Client: The site on this target, the LicD/FKTN/FKRP nucleotidyltransferase domain-containing protein from Bradymonas sediminis, mixes greasy side chains with charges of both signs, spread over helix and strand. How does a 65-residue minibinder cover the hydrophobic parts while satisfying the charges?

The target sequence: MNMAQCKENLFVLADILDAQSIRYGIIYGTLLGAIRDNGFIPWDEDVDLFVLDEDRQLFLSLLFEMRQEDLEVVRYTGDLLSLMRGSDYIDIYFMRRKLFGDRVCGADRLRARFFETRETIQFLGRSFPTVAEPEAFLDYAYGKDWKTPIKHKHAEVVPVYNRCKSLIRVAQIKATERLKNVAKTFIGR

The starting binder: MKEKIKELLKKIEIVKNAAQKVIDNVKENGDKPFGLKYLKDLLVVLKGHVESAIDLVEEIKEELK

Predicted structure:
């Protein structure tokens, strides 16, 4: 991850989303980095944002503005949209509302309590929205030992299930970019 | 089941609107470099909406067995 590029990409996107009052927030590995590490996790491969599904169509209506800032849609599959700017990407998780308020994104089901309101957190010198009860969310998503840092303590920072999903998503995007690079070399572009 | 059919019709309306955005972009900017970049983004989004509708049809088919 290029941290300066990822910060710039996040700020550019956040300006567009804030201007339209889109209900989004930092989540997953990005939230974990914000709270535990006061920054990006160095081995993290993406920036993770959620968007409440009620605002999905409004989000998609902003693709023109996003493209003017060089945010390219490189994948849209079910509830996951990936934006690329430079060589780094942002994953957007659209959180669909189910009966009784729980949220789903693809196969992931998340408790209503995390999405009924949003909290504000300081990250990279800027205020960002995130889930309600962010530390409880990290307990839920990563297990209660998510605060344990590198080396021996580091073994249980990210639940195996969520790490496998993140690694699979990163691998899919990197494979696509490798294919683009191979084709560019063949064609001379 | 009635709710899934209603959901499918909603997804199809979304596909129709996404396709209209593609058409409008081609008409206004199809011969311009920025317009072609944006057209690609719109086609990626259209593809995603079509795939979502197909997935729902497969769900409905499984429930009718």
């Amino acid at each position: 991850m290029n941290m300066a590029q990822c910060k710039e990409n996040l700020f550019v996107l956040a300006d567009i989303l804030d201007a339209q009052s889109i209900r989004y927030g930092i989540i997953y590995g990005t939230l974990l980095g914000a709270i535990r590490d006061n920054g990006f996790i160095p081995w993290d491969e993406d920036v993770d944002l959620f968007v409440l599904d009620e605002d999905r169509q409004l989000f998609l209506s902003l693709l023109f503005e996003m493209r003017q800032e060089d945010l390219e849609v490189v994948r849209y599959t079910g509830d996951l949209l990936s934006l690329m700017r430079g060589s780094d990407y942002i994953d957007i998780y659209f959180m669909r509302r189910k009966l009784f308020g729980d949220r789903v994104c693809g196969a992931d089901r998340l408790r209503a309590r995390f999405f009924e309101t949003r909290e504000t957190i300081q990250f990279l010198g800027r205020s960002f929205p995130t889930v309600a009860e962010p530390e409880a969310f990290l307990d839920y998503a990563y297990g209660k030992d998510w605060k344990t840092p590198i080396k021996h303590k580091h073994a249980e920072v990210v639940p195996v299930y969520n790490r496998c999903k993140s690694l699979i998503r990163v691998a899919q995007i990197k494979a696509t970019e490798r294919l683009k690079n191979v084709a560019k070399t063949f064609i001379g572009r | 089941m009635k709710e899934k059919i209603k959901e499918l019709l909603k997804k199809i309306e979304i596909v129709k609107n996404a396709a209209q955005k593609v058409i409008d972009n081609v008409k206004e900017n199809g011969d311009k470099p920025f317009g072609l970049k944006y057209l690609k983004d719109l086609l990626v989004v259209l593809k995603g909406h079509v795939e979502s509708a197909i997935d729902l049809v497969e769900e409905i088919k499984e429930e009718l067995k």

Consultant: Every structure and outcome here is computed, and none is measured. The binder starts with its second helix against the site. Its F34, Y38, V44, V45 and H49 pack on a target surface that includes L60, L63, F64, V73 and Y76. Its K40 forms a salt bridge with the target's E72, and its D41 forms one with the target's R67. We compare each mutant with the reference, the best design so far.

Client: Estimate whether D to Q at binder position 41 improves, impairs or maintains binding.

Consultant: It likely impairs it severely. Aspartate pairs with the target's R67 and rests on V73, although it also lies near the negative E72. Glutamine has no reliable predicted pose, which suggests that losing the salt bridge outweighs relieving that repulsion.

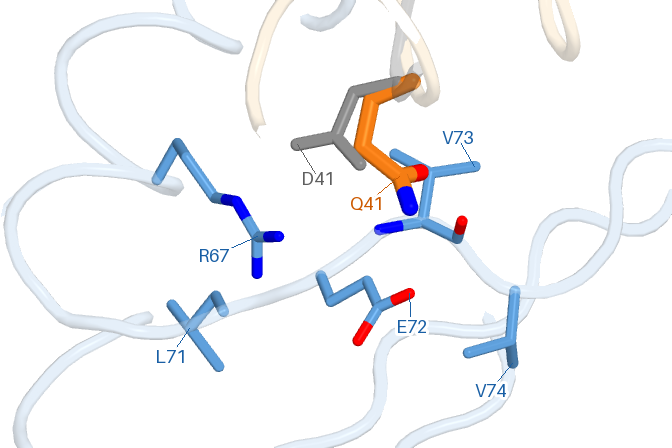
D to Q at position 41 near the target's R67, E72 and V73, with the old side chain gray, the new one orange and target residues blue. Dashes in these pictures mark polar contacts in a single prediction; the text counts only contacts that most of the models share.

Client: Would D to A at position 41 strengthen the predicted grip?

Consultant: No, the predicted grip is much weaker, and the placement is uncertain. Alanine suits a helix, but its methyl group offers the target's R67 neither charge nor a hydrogen bond.

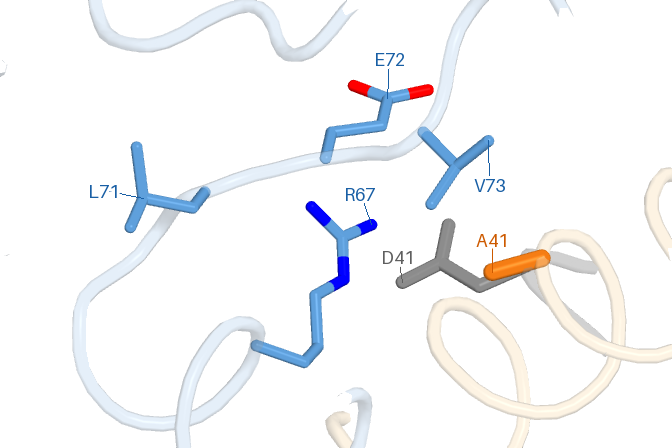
D to A at position 41, with the target's R67, E72 and V73.

Client: Does Y to I at position 38 bring about stronger predicted binding?

Consultant: No, predicted binding weakens sharply. Tyrosine lies against the target's L63 and F64, whereas the isoleucine mutant finds no dependable pose. A shorter, branched side chain probably cannot cover that patch as a broad ring does.

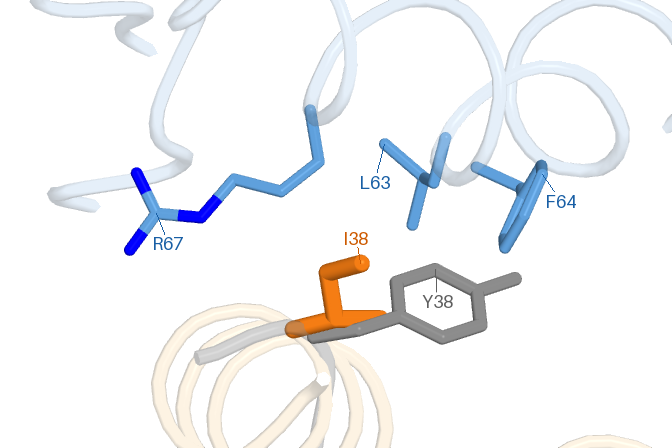
Y to I at position 38, with the target's L63, F64 and R67.

Client: Does D to N at position 41 give better predicted affinity?

Consultant: No, far poorer affinity is predicted, with no trustworthy pose. Asparagine nearly matches aspartate in shape but is neutral, so the charge facing the target's R67 appears to matter.

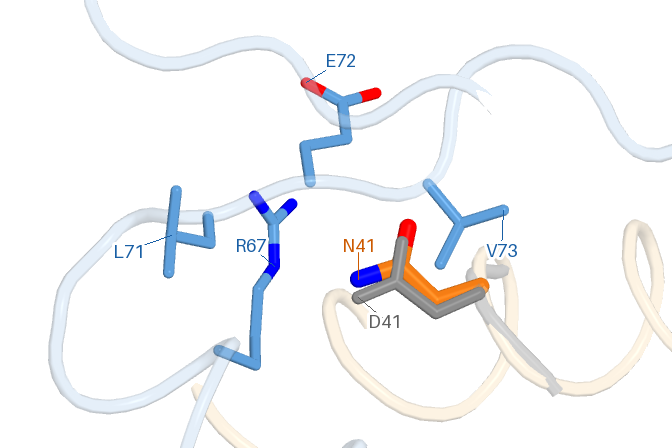
D to N at position 41, with the target's R67, E72 and V73.

Client: If we introduce D to E at position 41, should we expect improvement?

Consultant: No, expect a steep decline. Glutamate keeps the charge that pairs with the target's R67, yet the complex cannot be modelled with confidence. Its extra methylene may make it too long for this spot.

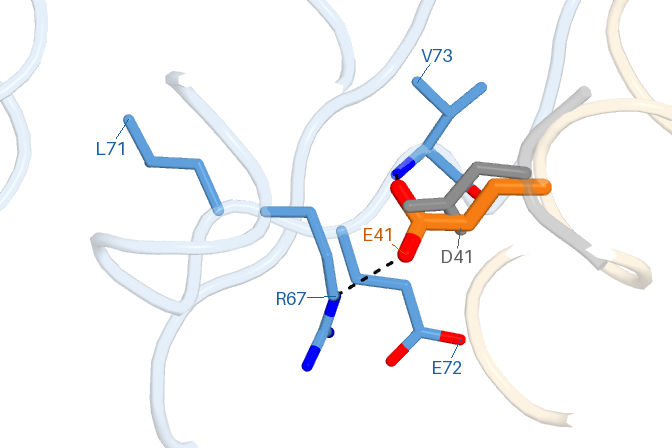
D to E at position 41, with the target's R67, E72 and V73.

Client: Estimate the effect of D to P at position 41.

Consultant: It likely impairs binding greatly, and no convincing pose emerges. Proline gives up the salt bridge to the target's R67 and, lacking a backbone NH, may also distort the binder's second helix.

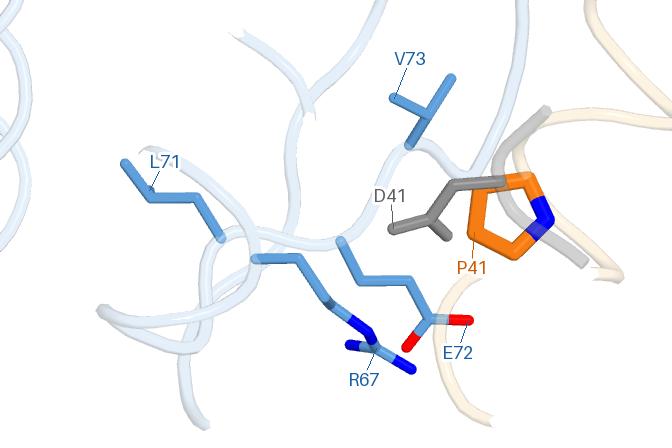
D to P at position 41, with the target's R67, E72 and V73.

Client: Would V to I at position 44 tighten the modelled grip?

Consultant: Yes, it strengthens predicted binding, and this mutant becomes the reference. Valine touches the target's V73 and R75, and isoleucine reaches V74 too, plausibly fitting the strand better with its extra carbon. Elsewhere, the binder's D41 is no longer close to the target's E72, while the binder's V45 loses contact with the target's L63.

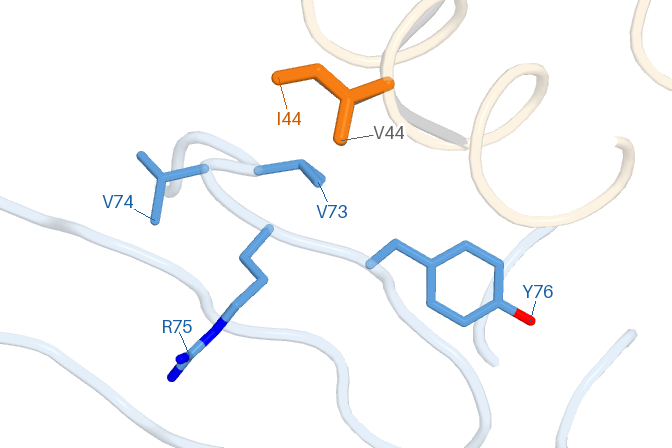
V to I at position 44, with the target's V73, V74, R75 and Y76.

Client: Does I to L at position 12 bring about stronger binding in the model?

Consultant: Yes, stronger binding is predicted, so the reference now carries both L12 and I44. Neither side chain at this first-helix position makes lasting contact with the target. The binder's V45 regains the target's L63, though its K40 now sits near the like-charged R67 of the target. A shift in the binder's internal packing may be responsible.

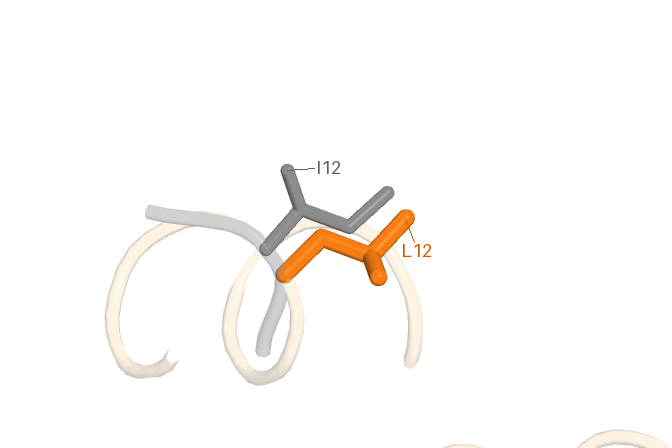
I to L at position 12, with no target residue near enough to draw.

Client: Does K to D at position 37 give better predicted affinity than the reference has?

Consultant: No, the predicted affinity is poorer, although an acid near the target's R67 sounds attractive. Both residues pack on that arginine and hydrogen-bond to it through their backbone, and aspartate adds no salt bridge. The binder's Y38 also loses a contact it has with R67 in the reference, which may explain the decline.

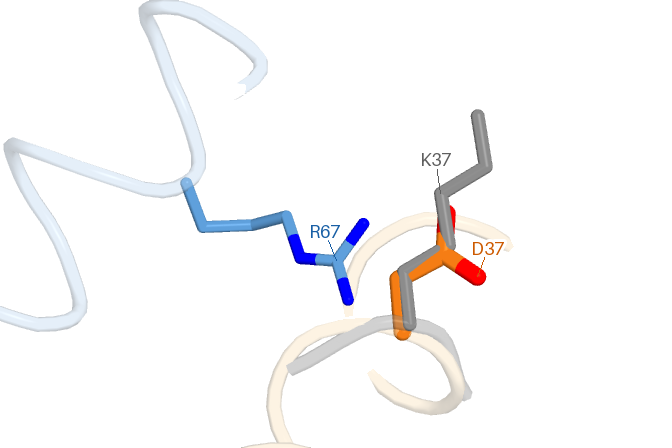
K to D at position 37, with the target's R67.

Client: If we introduce D to I at position 41, should the binder improve?

Consultant: No, expect a large decline, with no settled pose. In the current reference, aspartate both pairs with the target's R67 and hydrogen-bonds to the backbone of V73. A hydrocarbon side chain can supply neither interaction.

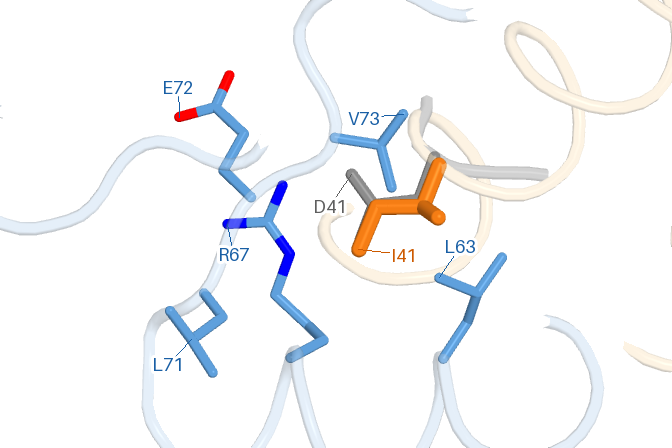
D to I at position 41, with the target's L63, R67, E72 and V73.

Client: Estimate whether E to D at position 58 helps, hurts or changes nothing.

Consultant: It likely hurts binding. Neither acid touches the target consistently, but the binder's K40 loses its salt bridge with the target's E72, along with its proximity to R67. The backbone hydrogen bond from the binder's K37 to R67 also goes. Aspartate is a poorer helix former, so the effect may travel through the second helix.

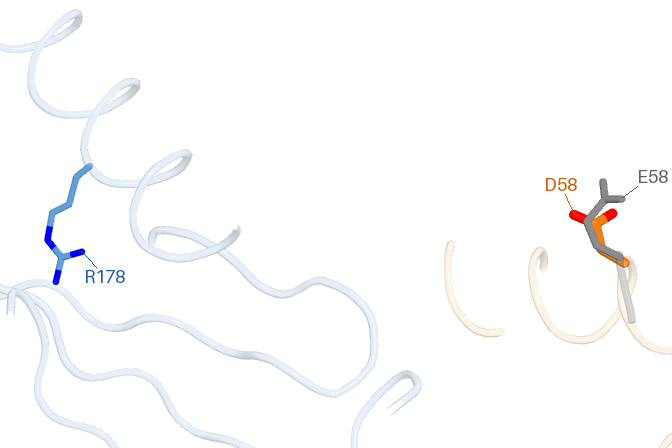
E to D at position 58, with the target's R178.

Client: Would I to Q at position 44 strengthen the predicted hold?

Consultant: No, it weakens the predicted hold. Isoleucine spans the target's V73, V74 and R75, while glutamine keeps only V73, and the binder's K37 loses its hydrogen bond to the target's R67. This stretch of strand seems to prefer a compact hydrophobic partner.

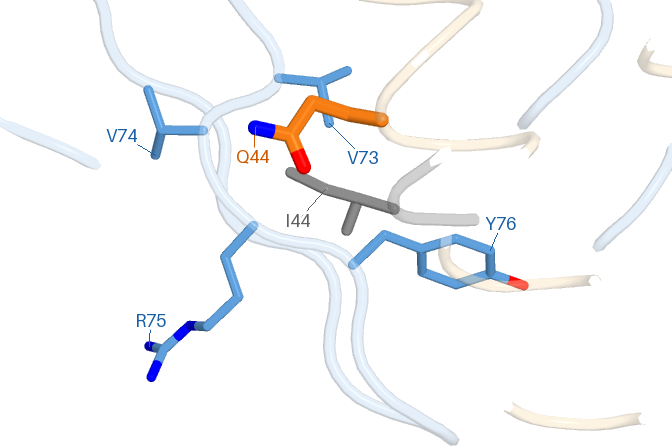
I to Q at position 44, with the target's V73, V74, R75 and Y76.

Client: With L12 and I44 in place, does D to E at position 41 bring about stronger predicted binding?

Consultant: No, predicted binding again weakens greatly. This time there is a pose: glutamate keeps the salt bridge to the target's R67 and the hydrogen bond to the V73 backbone, and it packs on R67, E72 and V73. The binder's K37 does lose its hydrogen bond to R67. The longer side chain may fit awkwardly, but the contacts hardly explain so large a drop.

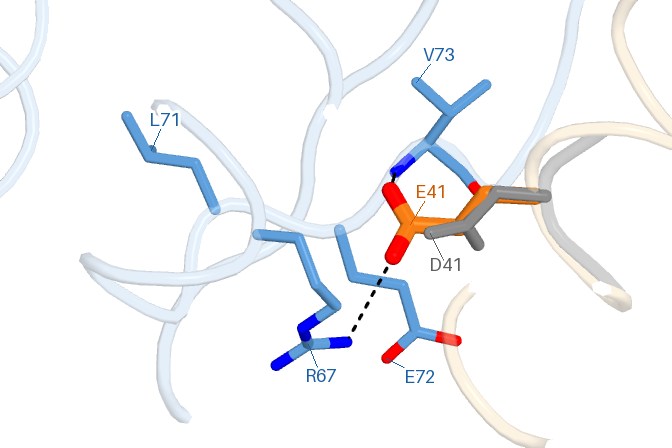
D to E at position 41, with the target's R67, L71, E72 and V73.

Client: Does D to E at position 55 give better computed affinity?

Consultant: No, the computed affinity is about equal, so we keep D55. This second-helix position has no persistent target contact with either acid, which fits the lack of change.

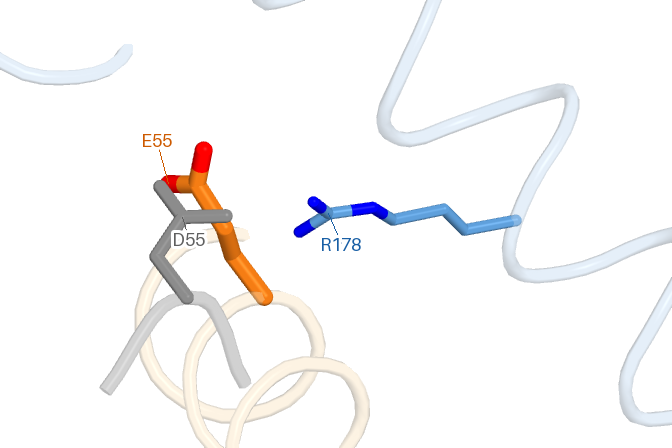
D to E at position 55, with the target's R178.

Client: If we introduce G to I at position 48, should we expect a better binder?

Consultant: No, expect a much worse one. Glycine only grazes the target's Y76, and with isoleucine the binder cannot be placed reliably. The helix probably passes so close to the target here that a bulky side chain has no room.

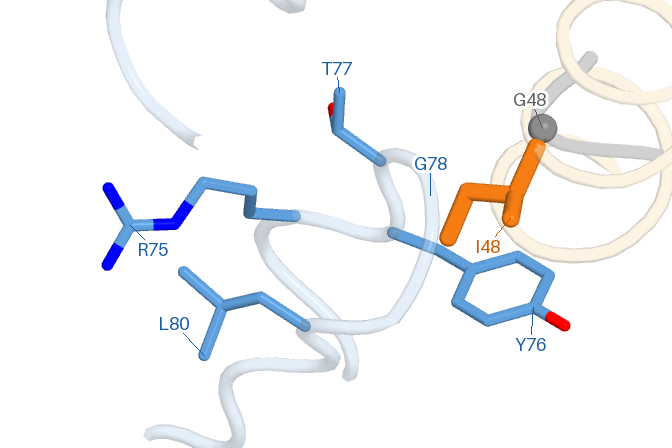
G to I at position 48, with the target's R75, Y76 and T77.

Client: Estimate what I to Y at position 54 does to binding.

Consultant: It likely maintains it, and the reference stays as it is. Like isoleucine, tyrosine finds no regular partner on the target from this part of the second helix, so the ring seems to add nothing.

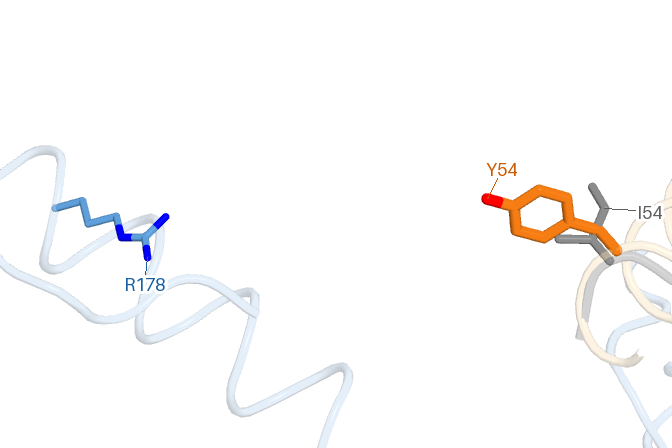
I to Y at position 54, with the target's R178.

Client: Would K to T at position 21 strengthen the predicted grip?

Consultant: No, it weakens the predicted grip drastically and leaves the pose in doubt. This first-helix lysine just brushes the target's L60 and S61, too little contact to explain the result. Threonine, short and branched, might unsettle the helix.

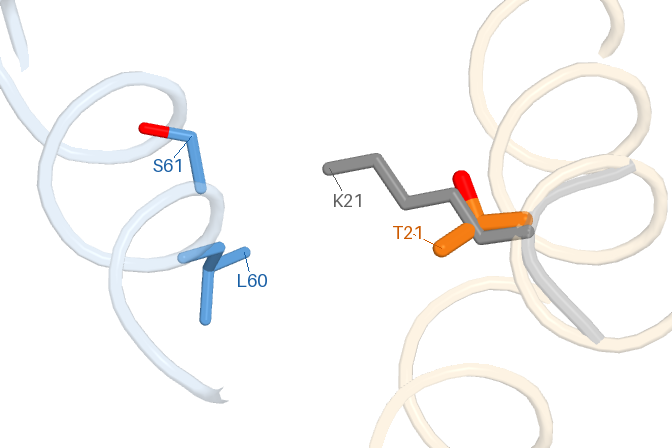
K to T at position 21, with the target's L60 and S61.

Client: Which design comes out best overall?

Consultant: The one with V to I at position 44 and I to L at position 12. It is predicted to bind far better than the start, with a confidently modelled interface.

Its sequence: MKEKIKELLKKLEIVKNAAQKVIDNVKENGDKPFGLKYLKDLLIVLKGHVESAIDLVEEIKEELK

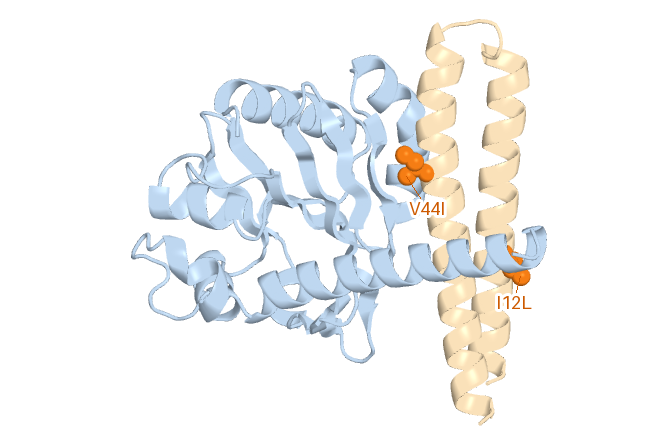
The final complex, with the target pale blue, the binder pale orange and the side chains changed from the start as orange spheres.

Client: What does this target want from a binder, then?

Consultant: The predictions favor a helix anchored by aspartate at binder position 41, meeting the target's R67 and the V73 backbone. Every substitute tried there fares far worse, even glutamate. They also favor an aromatic ring at binder position 38, over the target's L63 and F64, and isoleucine at position 44, along the target's V73 to R75. The binder's F34, V45 and H49 extend the packing and its K40 pairs with the target's E72, though no mutant tests those four.

Elsewhere on the binder, the predictions favor leucine at position 12, lysine at 21 and 37, glycine at 48 and glutamate at 58, while 54 and 55 tolerate the mutations tried. They argue against changing the anchor's charge or length, putting a polar side chain at 44, adding bulk at 48, or assuming that a residue with little target contact is free to change.